# Side-chain changes in a minibinder against a mite thioredoxin domain

The binder covers a surface near the C-terminus of thioredoxin domain-containing protein 17 from Oppiidae. There a strand and a helix form a hydrophobic patch, bordered by polar and acidic side chains. All structures and binding effects described here are computed, and none has been measured.

Target sequence: MKEIIVNNDFQTLLQTIEDISKDKSKSILVLLTGSKDPNGQSWCPDCVRAEPVIHDVLSDKSDDTVLVTTYIDRDPWKKADNSFRTHSQLRAKCVPTLINWQTSNRLEEGQLLDKQLLEMLLEE

Starting binder, 66 residues: NLMKEAILRTLRLMKRQTFRDLLATIKEIERRGSGGEAERAKQEARRIARARWAELREMMAAVRAQ

Folding the sequences together gives this model.
């Protein structure tokens, strides 16, 4: 699988998704996850627990599967009008959230620890 | 073809609802308990949902072929 990282940048995320979408052979997954400090520690404990599970499931996927990992900073995230929360297709309620962009199916928080649910998310 | 597209959109929404229903079912099973009985119930719930998805995929394939 191919991973693209976007650092707390809503407009860059949307542009990235749009650019990938031009290639209809690509499957697009969007991960909304807590950003990491300079020591590599995330402010989001659920995100830390989910990260190895997500990458394990995705590790054997072809480069036709694109994971767009979007790091979200804690302080802007606290605001109810945060664009990640209000955007009609993102509609983020929590982190971590993993969205299959083509199907609109998503998994949130502890659901991302279930490898079987992750496999189902990827299936269409 | 607008009719074909409308039918496919409806089937995709049904798949989405099936996935959401599965997630709600698993959450309810976990609320009631844990252990071997809960794990078997979650596995059965996943099996049922996968079967429904397979049905919806076959319907979508049939629509696309028309």
């Amino acid at each position: 699988m191919k991973e693209i990282i976007v650092n707390n940048d809503f407009q860059t995320l949307l542009q990235t998704i749009e650019d990938i979408s031009k290639d209809k052979s690509k499957s697009i997954l969007v991960l909304l996850t807590g950003s990491k400090d300079p020591n590599g520690q995330s402010w989001c404990p659920d995100c830390v627990r989910a990260e190895p599970v997500i990458h394990d499931v995705l590790s054997d996927k072809s480069d036709d599967t694109v994971l767009v990992t979007t790091y979200i900073d804690r302080d802007p995230w606290k605001k109810a009008d945060n664009s990640f929360r209000t955007h009609s297709q993102l509609r983020a309620k929590c982190v971590p959230t993993l969205i299959n962009w083509q199907t609109s199916n998503r998994l949130e928080e502890g659901q991302l620890l279930d490898k079987q649910l992750l496999e189902m998310l990827l299936e269409e | 073809n607008l009719m074909k597209e409308a039918i496919l959109r409806t089937l995709r929404l049904m798949k989405r609802q099936t996935f959401r229903d599965l997630l709600a079912t698993i959450k309810e099973i976990e609320r009631r308990g844990s252990g071997g009985e809960a794990e078997r119930a979650k596995q059965e719930a996943r099996r049922i949902a996968r079967a429904r998805w397979a049905e919806l995929r076959e319907m979508m394939a049939a629509v696309r072929a028309q």

The patch consists of the target's L107, L117, M120 and L121, with N105, D114, Q116, E123 and E124 around its rim. The binder's first helix lies against the patch, and its second runs along the acidic edge. Each mutant is compared with the parent, the best design up to that point.

## 1. L23D

L23, in the binder's first helix, rests against the target's L107 and L117. Replacing it with aspartate is predicted to weaken binding severely. No reliable bound arrangement emerges, probably because a carboxylate between two leucines would lose its water without finding a polar partner.

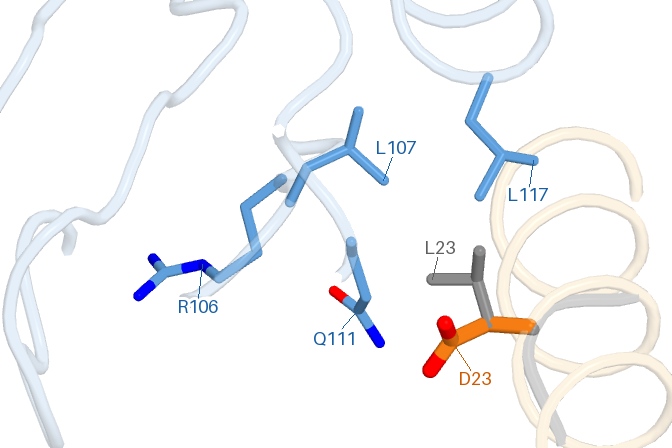
L23D overlaid on the parent's pose near target L107 and L117, with the old side chain gray, the new one orange and target residues blue. Dashes in these pictures mark polar contacts in a single prediction; the text goes by what most predictions agree on, which may be fewer bonds.

## 2. R20L/L23F/R57Y

The binder's R20 has no lasting hold on the target, L23 meets L107 and L117, and R57, in the second helix, grazes E123 and E124. Predicted binding is much weaker, and the mutant cannot be placed with confidence. A rigid ring may crowd the space that leucine fills, but the three effects cannot be separated.

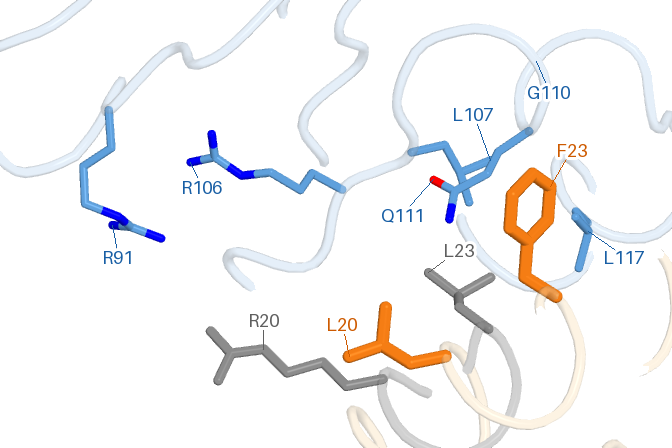
L23F and R20L near target R106, L107 and L117.

## 3. K15H/F19Y/L23Y

All three positions lie in the first helix. K15 touches the target's E124, F19 sits among N105, L107, M120 and L121, and L23 covers L107 and L117. Together the changes are predicted to weaken binding greatly, leaving the docking uncertain. Two new hydroxyls on a nonpolar face could be costly, as could the loss of a lysine beside an acid.

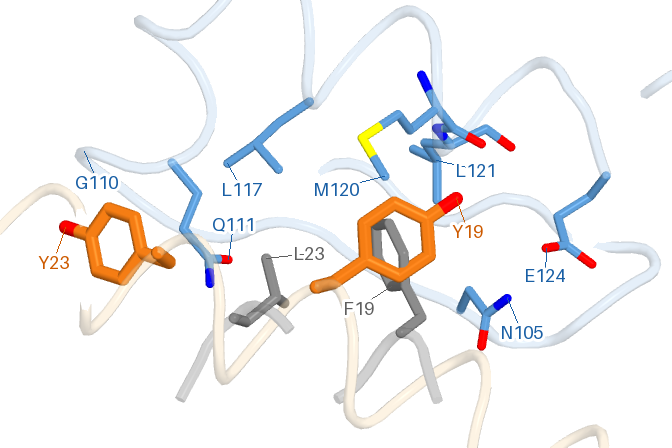
F19Y and L23Y near target N105, L117, M120 and L121.

## 4. F19W/L23F/R50Q

The binder's F19 and L23 span the hydrophobic patch, while R50 lies against the target's M120 and forms a salt bridge with E123. A large loss of binding is predicted, with no dependable model of the complex. Both new rings keep the face hydrophobic but add bulk, so overcrowding is plausible. Glutamine also lacks the charge for the salt bridge.

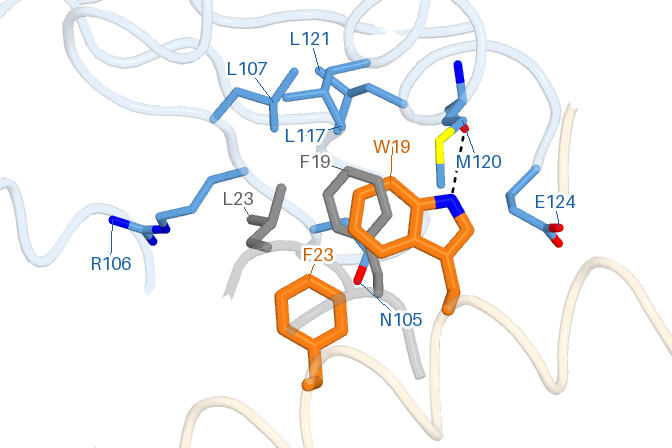
F19W and L23F near target L107, L117, M120 and L121.

## 5. R16K/F19I/R57E

The binder's R16 brushes the target's T103, S104 and N105, F19 occupies the patch, and R57 just reaches E123 and E124. This combination is predicted to weaken binding sharply and has no well-defined position on the target. Branched isoleucine may fit poorly in place of a flat ring, and glutamate may be repelled by the acidic rim. Neither explanation is tested alone.

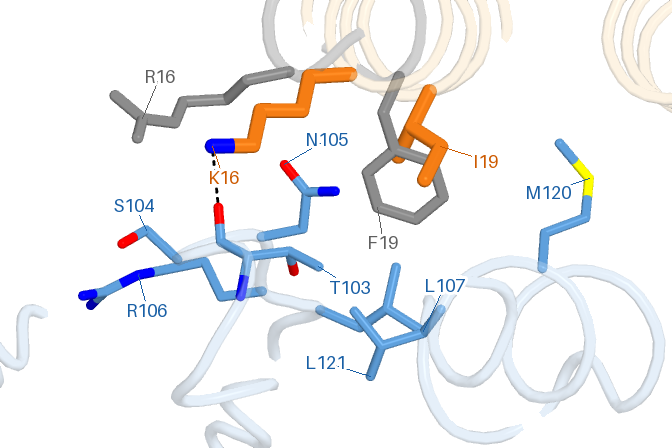
F19I and R16K near target T103, N105, L107 and M120.

## 6. I7T

I7 lies early in the binder's first helix and makes no consistent contact with the target. Threonine here is predicted to strengthen binding, and the mutant becomes the parent. T7 also stays clear of the target, so the contacts do not explain the gain.

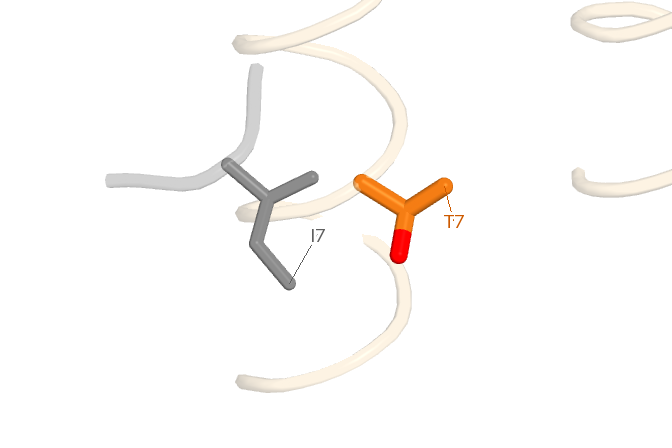
I7T, with no target residue close enough to be drawn.

## 7. F19M

The binder's F19 bridges N105 and L107 on the target's strand and M120 and L121 on its helix. With methionine, predicted binding falls steeply.

M19 reaches the same residues. Elsewhere, the binder's R16 gains contact with T103 and W53 hydrogen-bonds to E123, while R50 loses its salt bridge. A thin, flexible chain probably fills the site less completely than a ring, even with the same neighbours.

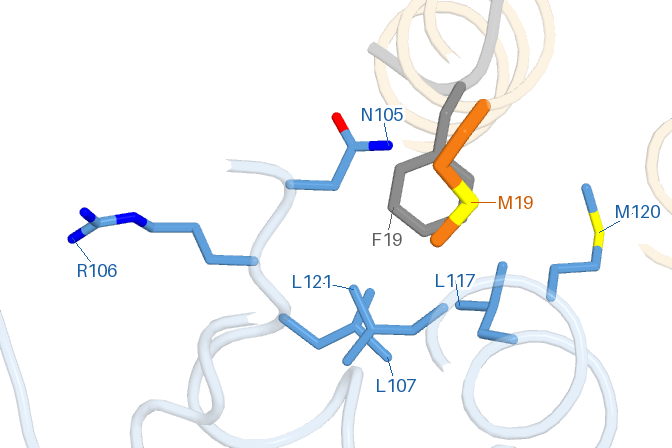
F19M among target N105, L107, M120 and L121.

## 8. F19N

Asparagine replaces the same phenylalanine, whose ring joins the target's strand and helix. The change is predicted to weaken binding drastically, and no convincing complex forms in the model. A short polar amide would probably leave a gap and bury unpaired hydrogen-bonding groups.

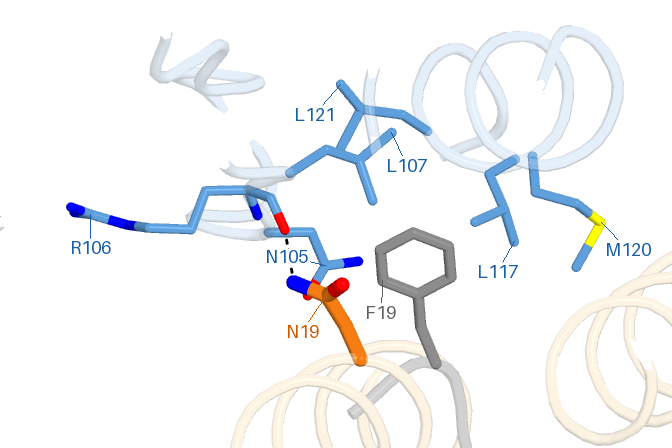
F19N beside target N105, L107, M120 and L121.

## 9. F19L

Leucine takes the place of the binder's F19 against N105, L107, M120 and L121. It is predicted to weaken binding, though less than methionine or asparagine.

L19 no longer reaches L107, and the binder's I26, R46 and R50 lose nonpolar contact with L117, Q116 and M120, respectively. New links from its K15 to E123 and from R16 to T103 and N105 evidently do not compensate. The site appears to need the breadth of the ring as well as its hydrophobicity.

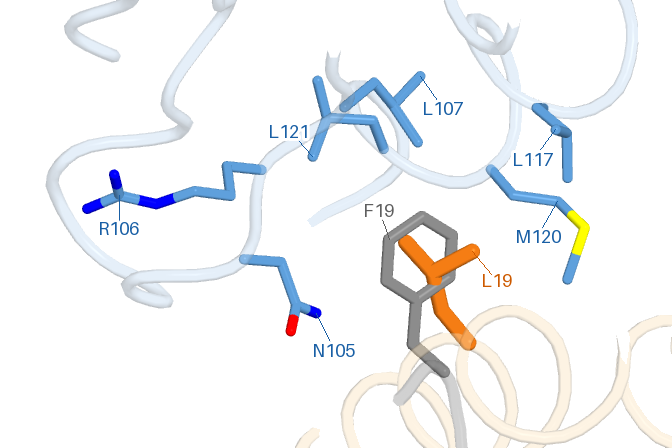
F19L among target N105, L107, M120 and L121.

## 10. Q43E

Q43, in the binder's second helix, has no regular partner on the target. Glutamate at this position is predicted to weaken binding.

E43 only skims the target's Q116. The binder's R50 loses its salt bridge to E123, which gains a hydrogen bond from W53. Added negative charge may be unwelcome near an acidic rim, although the contacts show no direct repulsion.

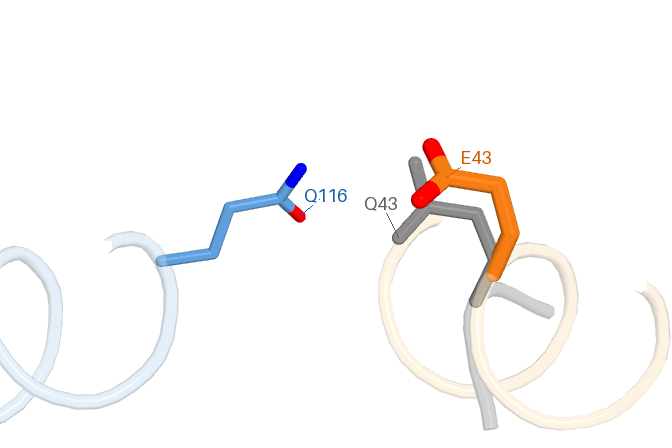
Q43E beside target Q116.

## 11. R46I

The binder's R46, in the second helix, forms a salt bridge with the target's D114 and leans on Q116 and L117. The switch to isoleucine is predicted to strengthen binding, and it joins I7T in the parent.

I46 keeps the contact with Q116, and the binder's K42 takes over the bridge to D114, although L22 loses touch with L117. A compact nonpolar side chain may suit the edge of the patch better than a long, mobile one, particularly when a neighbour can supply the charge.

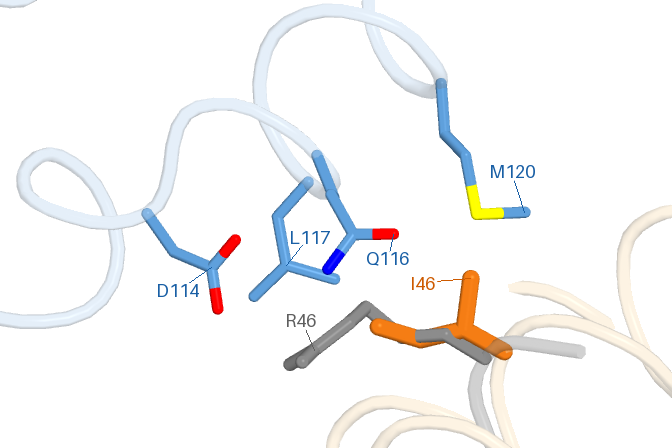
R46I near target D114, Q116, L117 and M120.

## 12. R20Y

R20, in the binder's first helix, does not engage the target consistently. Tyrosine leaves predicted binding essentially unchanged, so the parent keeps its arginine.

Y20 lies against the target's N105 and hydrogen-bonds to the backbone of R106. The binder's R16 also bonds to N105, and L22 and I46 reach L117, while Q43 loses a hydrogen bond to Q116. Exposed polar contacts may bring little net gain because they replace bonds to water.

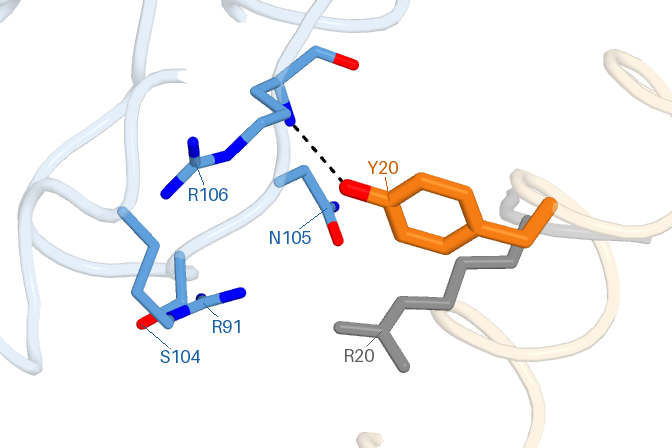
R20Y near target S104, N105 and R106.

## 13. R16K/F19M/L22F

In the binder's first helix, R16 lightly meets the target's T103 to N105, F19 fills the patch, and L22 touches M120. Binding is predicted to be far weaker for this mutant.

The binder shifts on the target. K16 now meets E124, F22 meets L117, and M19 keeps the neighbours of F19. The binder's L23 leaves L107 and L117 for N105, and I26 also loses L117, although I46 gains it and R50 bridges to D114. F19M is very costly alone and could account for much of the loss.

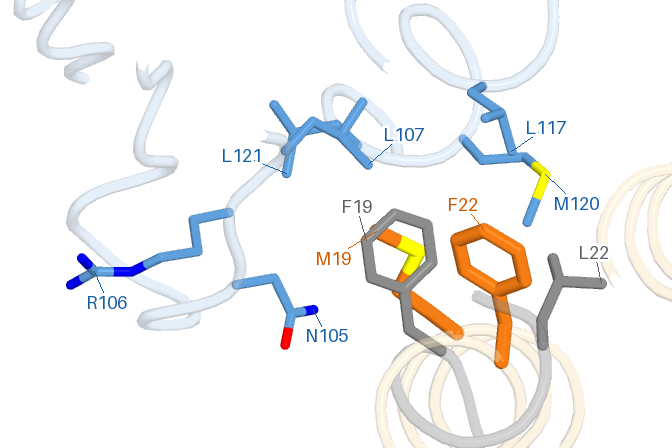
F19M and L22F near target L107, L117, M120 and L121.

## 14. I46V

The binder's I46 rests on the target's Q116, and valine shortens it by one carbon. The predicted effect on binding is negligible, and isoleucine stays in the parent. V46 makes only glancing contact with Q116 and M120, which suggests that close packing matters little here. The gain from R46I may therefore owe more to removing arginine.

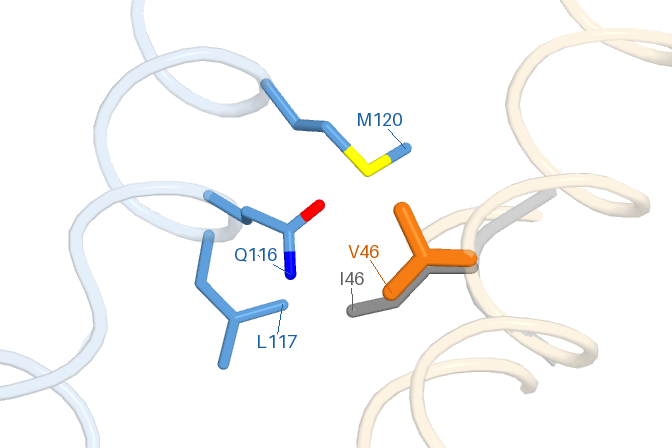
I46V near target Q116, L117 and M120.

## 15. R16Y/F19H/L23F

The binder's R16 sits loosely beside the target's strand, while F19 and L23 cover the hydrophobic patch. These changes are predicted to weaken binding heavily, and the binder's placement becomes unreliable. Histidine is smaller and more polar than phenylalanine, and F23 may be too bulky, but no single change can be assigned the loss.

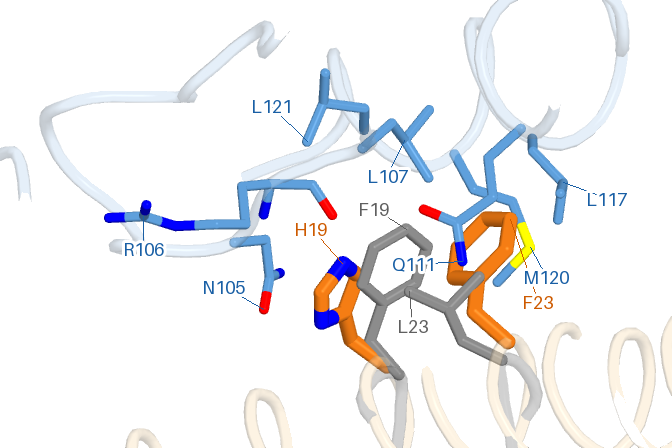
F19H and L23F overlaid on the parent's pose near target L107, L117, M120 and L121.

## 16. A51E/W53F/A54K

In the binder's second helix, W53 lies against the target's M120 and E123, whereas A51 and A54 make no sustained contact. The three changes together are predicted to strengthen binding, and all pass into the parent.

F53 retains both partners, and E51 and K54 stay off the target. In the first helix, K15 gains a salt bridge to E123, R16 meets T103, and R20 hydrogen-bonds to the T103 backbone. The smaller ring may let the binder settle closer, and E51 and K54 could steady their helix by pairing. Their separate contributions are unknown.

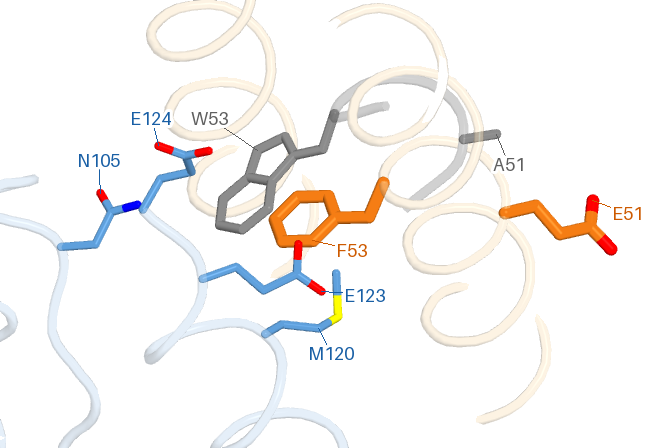
W53F and A51E near target M120, E123 and E124.

## 17. L22F

The binder's L22, in the first helix, contacts the target's L117 and M120. Enlarging it to phenylalanine is predicted to weaken binding, and the parent stands.

F22 keeps both contacts, but K15 loses its bridge to E123, R20 its bond to T103, and I46 its contact with L117. The binder's R50, F53 and R57 gain interactions with E123 or E124. The ring may tilt the binder, trading contacts without improving the fit.

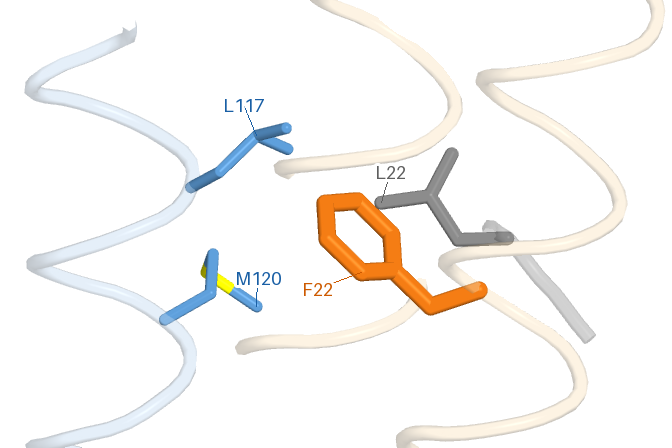
L22F against target L117 and M120.

## What the target favors

The best design carries I7T/R46I/A51E/W53F/A54K. It is predicted to bind much more strongly than the starting binder, and its interface is modelled with confidence.

Final binder: NLMKEATLRTLRLMKRQTFRDLLATIKEIERRGSGGEAERAKQEAIRIARERFKELREMMAAVRAQ

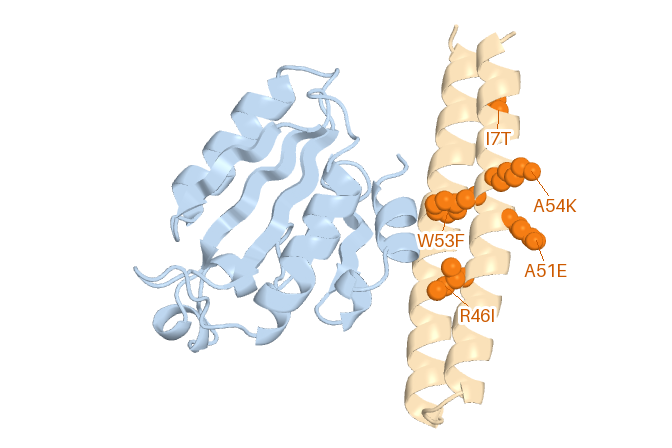
The whole final complex, with the target pale blue, the binder pale orange and side chains that differ from the start as orange spheres.

The predictions favor a closely fitted hydrophobic core, in which the binder's F19, L22, L23 and I26 cover the target's L107, L117, M120 and L121. Position 19 does best with phenylalanine, and positions 22 and 23 with leucine. I26 is untested. In the second helix, isoleucine or valine suits position 46 beside Q116, and phenylalanine serves at position 53 against M120, though it is tested only with A51E/A54K. Threonine is preferred at position 7, away from the interface.

Around the core, the modelled binder meets the acidic rim with basic side chains. Its K15 and R57 pair with E123, R50 with E119, and R64 with E124, while R16 and R20 hydrogen-bond to the strand edge and Q43 to Q116. These links vary between models, and an individual salt bridge can be replaceable.

The predictions argue against smaller or polar residues at binder position 19, an acid at 23 or 43, and phenylalanine at 22. Aromatic residues at 23 also look unfavorable, although they appear only alongside other changes.